# Fitting a minibinder to a phage tail terminator family protein

An arginine sits among the strands at the site considered here, bringing a positive charge to a surface that also offers leucine, valine and tyrosine side chains. The target is a phage tail terminator family protein from Aerococcus, or possibly one domain of it, and the binder was a 67-residue miniprotein. Every structure and outcome below was computed, and none was confirmed by experiment.

Target: MDLTLSIINELASLFPDNTFYQEQMEQGFSEPCFYVYPISATQDPLLTTRNYRKRLYCATWFPDTSLDTTMEQLETMSDRLMNEFKFLHDDKLHILSKDLKVQDGVIVMTFSIRYVIKEVPDESTKMQDLTEKGELKNG

Starting binder: SKYEILPSEDDENGNLVVLDEDDGEPIAQSFDPEDISVLDDYEAELIEVKKLSDGETAYIFRVKKKQ

Structure prediction before any mutation:
Amino acid sequence: MDLTLSIINELASLFPDNTFYQEQMEQGFSEPCFYVYPISATQDPLLTTRNYRKRLYCATWFPDTSLDTTMEQLETMSDRLMNEFKFLHDDKLHILSKDLKVQDGVIVMTFSIRYVIKEVPDESTKMQDLTEKGELKNG
Amino acid sequence: SKYEILPSEDDENGNLVVLDEDDGEPIAQSFDPEDISVLDDYEAELIEVKKLSDGETAYIFRVKKKQ
């Protein structure tokens, strides 16, 4: 299970004035924005159909460069990310091992999420009526 | 087949406690067996200890809800 959408939803609740991307846009992007993507995953078998999975993610933040406050924005967002981005409320999973650095005027933050995932038969879920509204910008 | 993230209890230490069933028998998983207060309403028997590739250790219990 990829948690990129859950991560974006949590970040959007904390920072509602941002735009969120999962893919690089050809024509650029709206600032300020987050770009979120998975880096890697590890998995260890547990009992029967259960697996322990740990995933590494990156969230990159681009400040609003139209303002003359870029360094202040980076410092403020860095502090808020370290203090406030701790938990995925939709999934009830903790954000672990946050590593945040500023590179070339952008925040680059990596972090981990761990969970147990179980393989189950498809007949337990019907997919006939799912209609989703809401759109994320994708590259 | 499909895959589900098993529900877990939130704890302030970042431990992951998962309640589930194995062949109809209730089980729980924890990464810190000394801090499993979510199981206070359960009788628990440790059935497996497994070292994980990320340095964590999984502790697996068979559980029965206390009467």

In the starting model, the binder's Lys2, Glu4 and Leu6 formed backbone hydrogen bonds with the target's Val120, Lys118 and Val116, pairing the chains like strands in a sheet. The binder's Asp20 and Asp22 met that arginine, Arg50, while its Leu52 lay against the target's Asp44 and Tyr52. All mutations were made in the binder, each time starting from the best design so far.

## D22E

The prediction for D22E was no real change in binding. Binder residue 22, in the third strand, formed a salt bridge with the target's Arg50 as either aspartate or glutamate. The flexible arginine could presumably accommodate the longer acid.

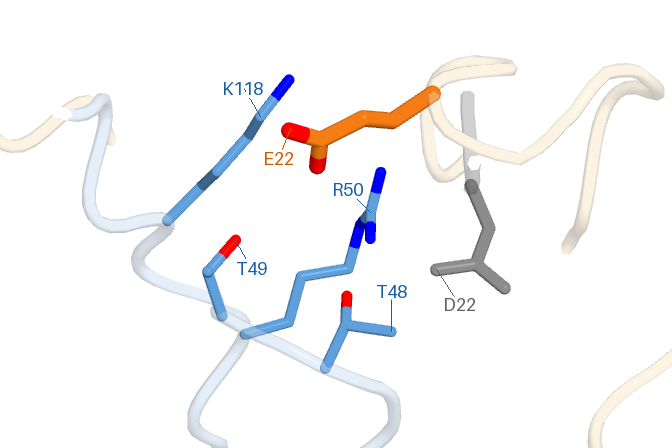
D22E near the target's Arg50 and Lys118, with the old side chain gray, the new one orange and target residues blue. In every panel, a dashed line is a polar contact in that particular model; the discussion ignores those that don't recur across predictions.

## I5F/D54F

Next to the best design so far, I5F/D54F was predicted to bind worse. Ile5, in the binder's first strand, had rested against the target's Met1 and Tyr115. The binder's loop residue Asp54 had hydrogen-bonded to the target's Tyr52 and formed a salt bridge with its Lys54. The mutant could not be placed reliably, so crowding at position 5 and lost polar bonds at 54 both remained possible causes.

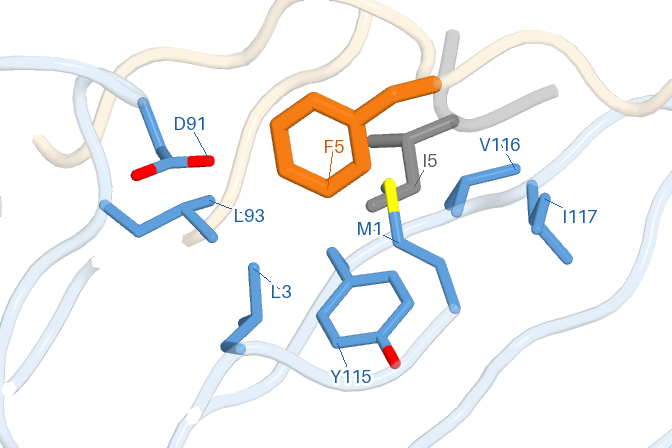
I5F among the target's Met1, Leu93, Tyr115 and Ile117.

## D22E/L52E

With D22E/L52E in place, the modelled binder fell behind the best design so far. Its position on the target was uncertain. Since D22E alone had been neutral, suspicion fell on L52E, which put an acid in the fifth strand where leucine had touched the target's Tyr52 and negatively charged Asp44.

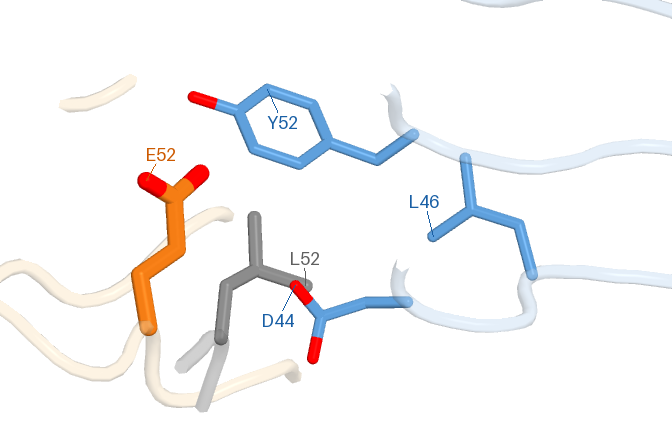
L52E, overlaid on the earlier pose, beside the target's Asp44, Leu46 and Tyr52.

## L16Q

Modelling suggested that the L16Q mutant retained its affinity. Leu16, in the binder's third strand, had only grazed the target's Arg114, Tyr115 and Val116, whereas glutamine hydrogen-bonded to the Arg114 backbone. Elsewhere, the binder's Asp22 lost its salt bridge with Arg50 and its Asp23 gained one with the target's Lys118. These exchanges may simply have cancelled out.

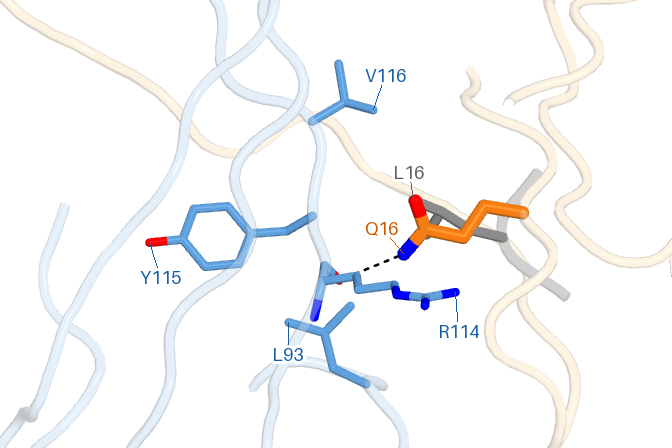
L16Q beside the target's Arg114, Tyr115 and Val116.

## L52P/E56L

Against the best design so far, L52P/E56L lost heavily in predicted binding. No dependable arrangement of the complex emerged. Proline, which suits strands poorly, replaced the leucine touching the target's Asp44 and Tyr52, while E56L removed the sixth-strand acid paired with the target's Arg114. Either could have done the damage.

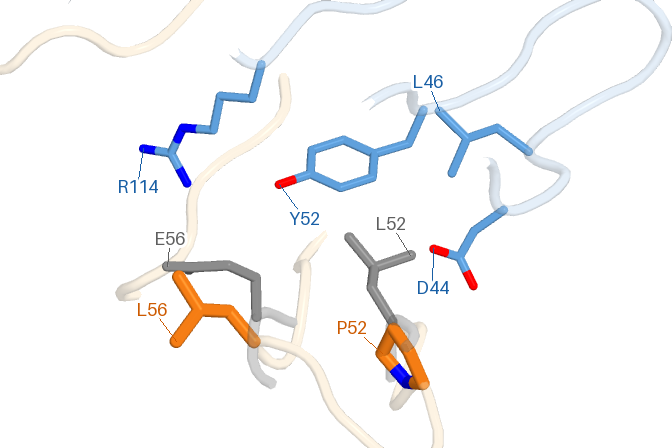
L52P/E56L, overlaid on the earlier pose, near the target's Asp44, Tyr52 and Arg114.

## K2Q/D20P

The computed effect of K2Q/D20P was to leave the complex about as stable as before. Near the binder's N terminus, Gln2 kept the backbone hydrogen bond to the target's Val120, though not lysine's snug contact with it. Pro20 gave up aspartate's salt bridges with the target's Arg50 and Lys118, and the binder's Asp22 also let go of Arg50. Those charge pairs appeared dispensable here, perhaps offset by new contacts such as the binder's Leu16 against the target's Arg114.

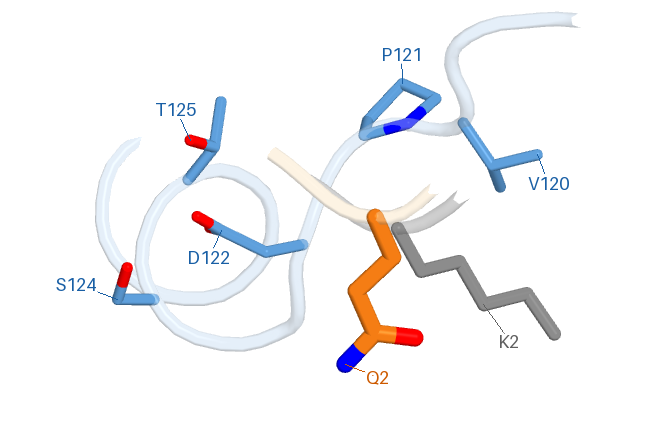
K2Q beside the target's Val120, Pro121 and Asp122.

## I60M

For I60M, predicted binding stayed level. Ile60, in the binder's sixth strand, had touched the target's Leu47, and methionine reached Leu46 as well. Both hydrophobic side chains seemed to suit this patch, with no evident reward for the extra reach.

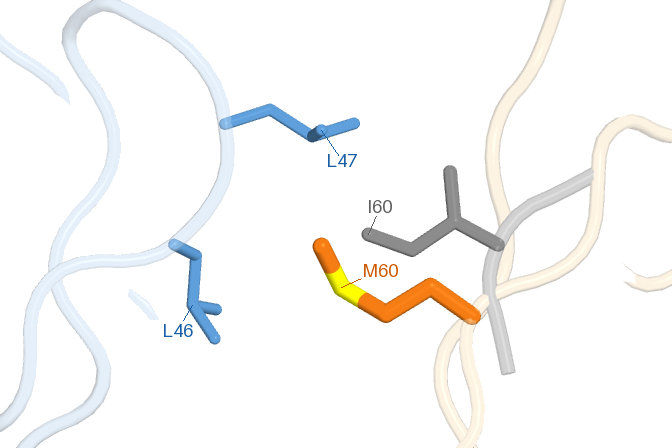
I60M against the target's Leu46 and Leu47.

## L6E

Compared with the best design so far, L6E bound less well in the prediction. Leu6, just past the binder's first strand, had nestled among the target's Arg50, Val116 and Lys118. The mutant's placement was too uncertain to read contacts from, but a carboxylate was probably a poor cover for valine, even with basic residues nearby.

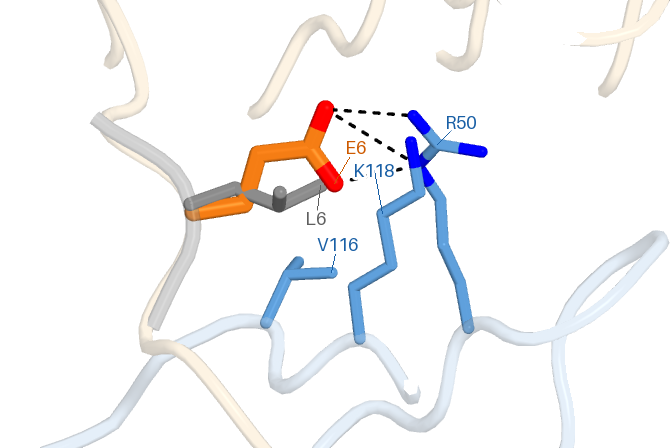
L6E among the target's Arg50, Val116 and Lys118.

## I5L/P7A

With I5L/P7A, the binder appeared to match the best design so far in computed affinity. Leu5 kept isoleucine's contacts with the target's Met1 and Tyr115 and added Asp91 and Leu93. Binder residue 7, in a loop, made no lasting contact as proline or alanine. Exchanging one aliphatic side chain for another at position 5 seemed to be tolerated.

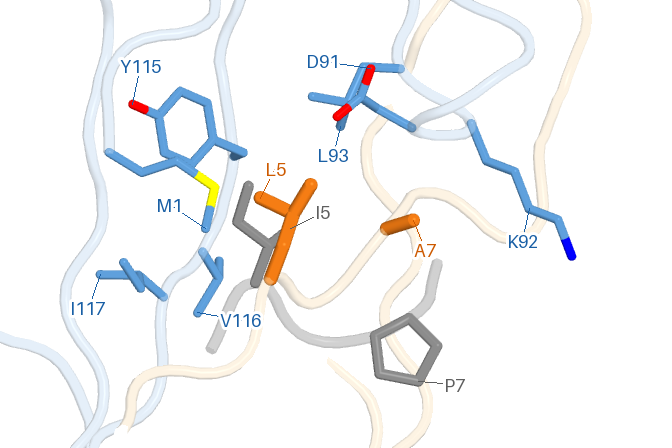
I5L/P7A near the target's Met1, Asp91, Leu93 and Tyr115.

## E4L

Modelling indicated that E4L cost the binder affinity. Glu4, in the first strand, had touched the target's Val120 and bonded backbone to backbone with Lys118. Leucine could in principle do both, and the mutant gave no trustworthy pose to explain the loss. Removing a negative charge near that lysine may have mattered.

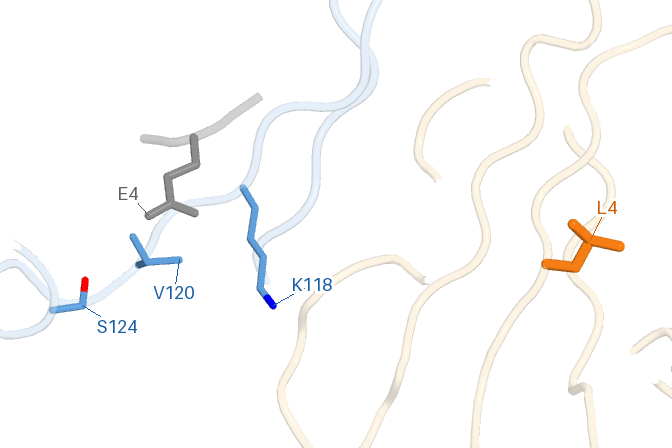
E4L, overlaid on the earlier pose, near the target's Lys118 and Val120.

## N15F

Set against the best design so far, N15F was predicted to lose by a wide margin. Asn15, in the binder's third strand, had only brushed the target's Arg114, and the mutant could not be docked with confidence. So slight a contact did not explain the drop, although a bulky ring might have disturbed the local fold or the approach to the target.

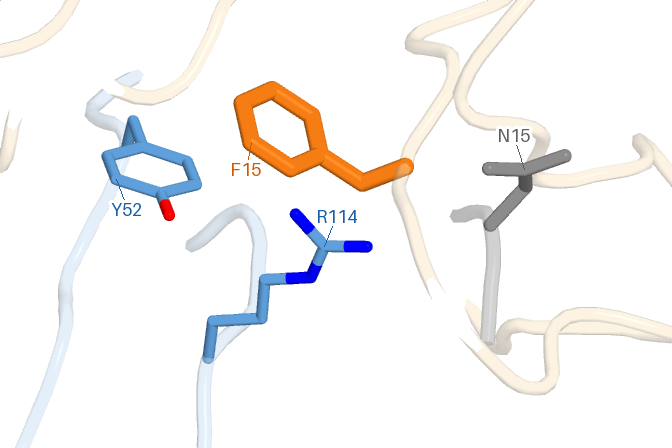
N15F, overlaid on the earlier pose, near the target's Tyr52 and Arg114.

## N15W/L52Y

N15W/L52Y greatly destabilized the predicted complex. Again the binder's position was unresolved. Tryptophan at 15 echoed the previous aromatic substitution near the target's Arg114 and might have been enough by itself. The cost of replacing the binder's Leu52 with tyrosine, beside the target's Asp44 and Tyr52, could not be separated out.

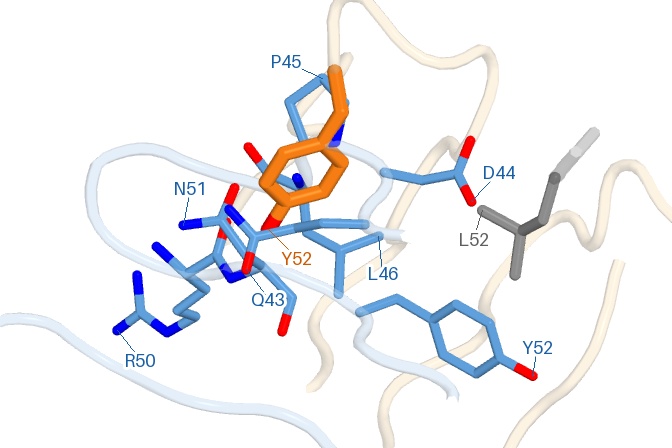
L52Y, overlaid on the earlier pose, near the target's Asp44, Leu46 and Tyr52.

## F61Y

The prediction for F61Y was stronger binding. Binder residue 61, in the sixth strand, had no stable contact with the target before or after, so the effect was presumably indirect. The binder's Asp10 gained contacts with the target's Leu93 and the His94 backbone, and its Gln29 met the target's Tyr52, while the Asp22 salt bridge to Arg50 disappeared. This mutant became the best design so far.

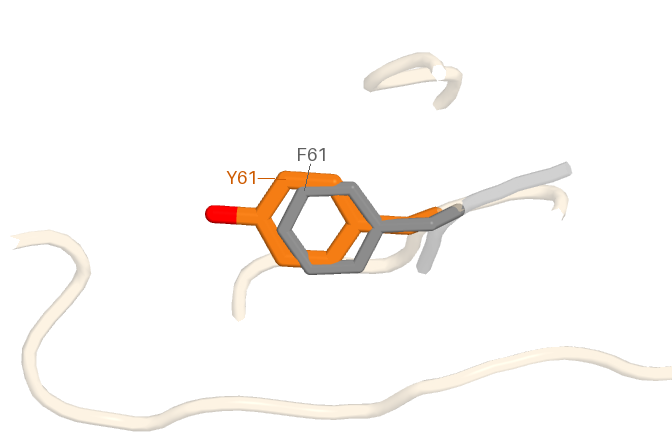
F61Y, with the old binder overlaid on the new pose and no target residue near enough to draw.

## Q29W

Next to the F61Y design, Q29W was expected to bind worse. In the binder's fourth strand, Gln29 had lain against the target's Tyr52, but tryptophan contacted Leu46 instead. The binder's Leu6 and Ile27 also came away from the target's Arg50, and its Asp10 from Leu93. The large ring may have unsettled the fit more than its new contact could repay.

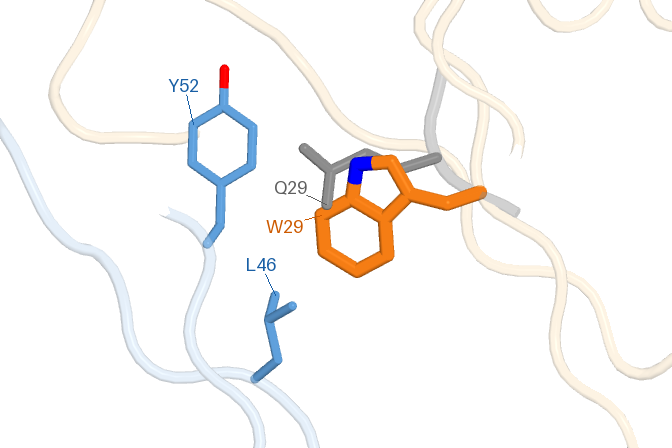
Q29W near the target's Leu46 and Tyr52.

## L6E/L16V

With L6E/L16V in place, predicted binding fell short of the best design so far. This time Glu6 could be seen keeping the backbone bond to the target's Val116 and forming a salt bridge with Arg50, though it no longer touched Lys118. Val16 only skimmed the target's Tyr52, where leucine had made firm contact. Either mutation could have contributed, but the earlier L6E result suggested that a salt bridge did not replace what leucine offered.

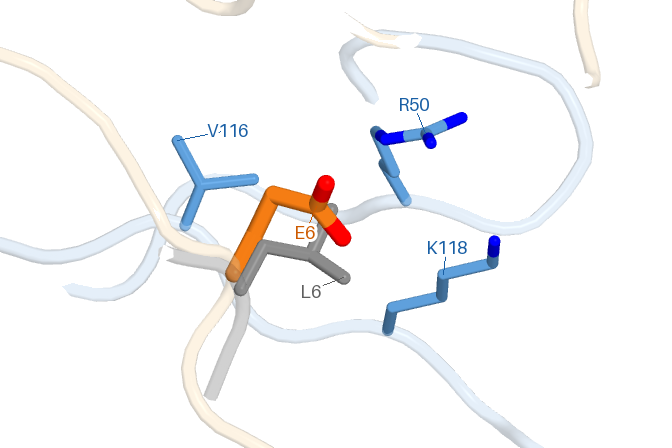
L6E beside the target's Arg50, Val116 and Lys118.

## D10L/D35S

Modelling suggested that D10L/D35S gained affinity. Asp10, in the binder's second strand, had touched the target's Leu93 and hydrogen-bonded to His94, whereas Leu10 lay against His94 and Leu96. Binder residue 35, in the helix, stayed clear of the target. The pose shifted, bringing the binder's Ile5 onto the target's Leu93 and Ile117 and drawing Leu6 away from Arg50 and Lys118. Hydrophobic contact at position 10 was a plausible cause, though neither mutation was tested alone. Both were carried forward.

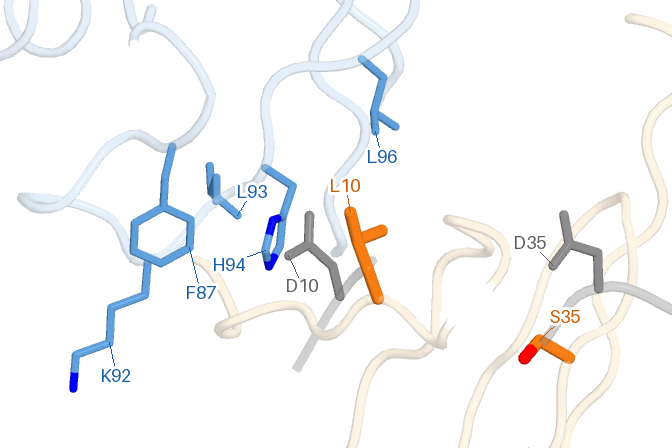
D10L/D35S, with the target's Leu93, His94 and Leu96 shown.

## Y3R/D20T

Against this new best design, Y3R/D20T was a heavy loser in predicted binding. Tyr3, in the binder's first strand, had covered the target's Ile117 and Glu119. Arginine still touched Ile117 and formed a salt bridge with Glu119, but came close to the target's like-charged Arg53. Thr20 lost the salt bridges to the target's Arg50 and Lys118. Because an earlier design had tolerated proline at 20, Y3R seemed the likelier culprit, without being isolated.

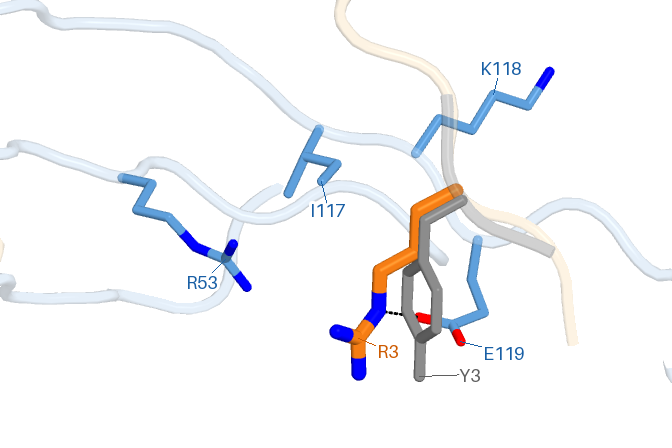
Y3R among the target's Arg53, Ile117 and Glu119.

## D20E/E21Q

D20E/E21Q sharply destabilized the modelled complex. Glu20 preserved the salt bridges with the target's Arg50 and Lys118, but Gln21 lost the hydrogen bonds that the binder's Glu21 backbone had made to them. The neighbouring Asp22 also withdrew from the target's Leu47 and Arg50. This acidic stretch may have been displaced, although similar losses had been harmless earlier and did not fully explain the drop.

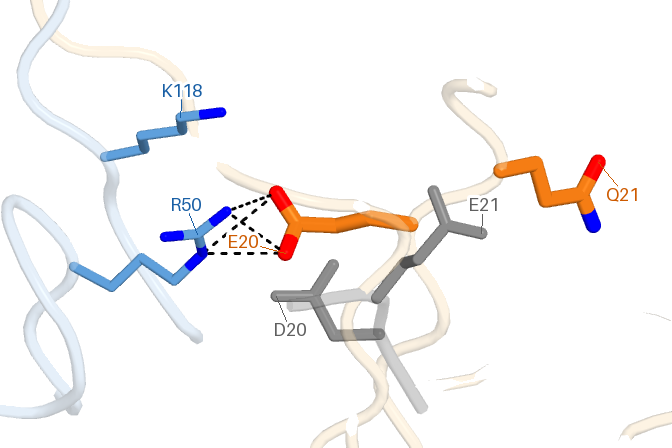
D20E/E21Q facing the target's Arg50 and Lys118.

## E9I/P26K

For E9I/P26K, predicted binding went up. Binder residue 9, in the second strand, only grazed the target's His94 before and after, and residue 26, in the fourth, had no persistent contact. The binder's Ser8 traded a backbone bond to the target's Lys92 for one to His94, and its Leu6 regained Lys118. Isoleucine favours strands more than glutamate does, and lysine more than proline, so a steadier binder sheet was one possible explanation. Both mutations were kept.

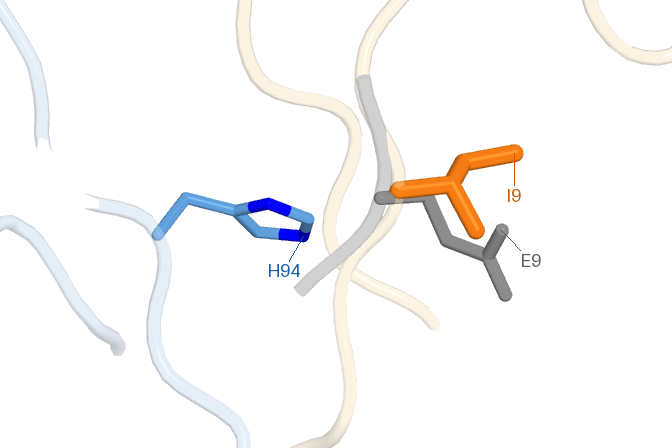
E9I beside the target's His94.

## The resulting design

The best design overall carried E9I, D10L, P26K, D35S and F61Y. It was predicted to bind far better than the starting binder, and its interface was modelled with confidence.

Final binder: SKYEILPSILDENGNLVVLDEDDGEKIAQSFDPESISVLDDYEAELIEVKKLSDGETAYIYRVKKKQ

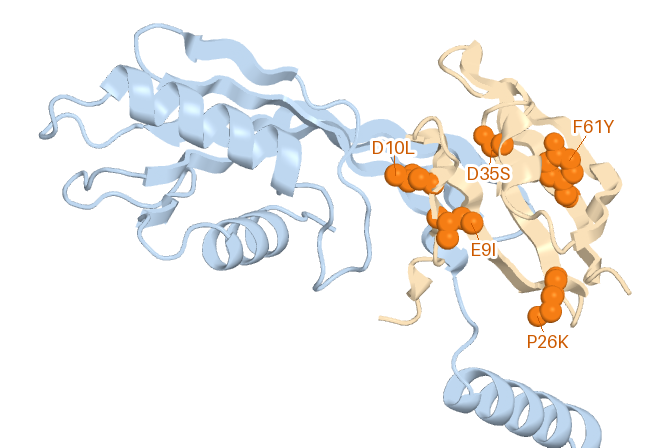
The final complex, with the target pale blue, the binder pale orange and the side chains that differ from the start as orange spheres.

## What this target wants from a binder

The predictions favoured a binder whose residues 2, 4 and 6 paired backbone to backbone with the target's Val120, Lys118 and Val116. Along that segment they supported keeping Tyr3 against the target's Ile117 and Glu119, glutamate at 4, isoleucine or leucine at 5 against Met1 and Tyr115, and leucine at 6 over Val116. Just beyond it, the best designs set Leu10 against the target's His94 and Leu96.

Across the rest of the interface, the models favoured retaining the binder's Leu52 against the target's Asp44 and Tyr52, acids at 54 and 56 facing its Lys54 and Arg114, and isoleucine or methionine at 60 beside its Leu47. Much of that rested on double mutants. The binder's acidic residues 20 to 22 suited the target's Arg50, although individual salt bridges there were sometimes expendable. Tyr61 and the Ile9/Lys26 pair helped with little or no direct contact.

The predictions argued against aromatic bulk at binder position 15, tryptophan at 29, leucine at 4 and glutamate at 6. More tentatively, they disfavoured an acid at 52, an arginine at 3 and the combination of Glu20 with Gln21. A new salt bridge or hydrogen bond was no guarantee of better predicted binding.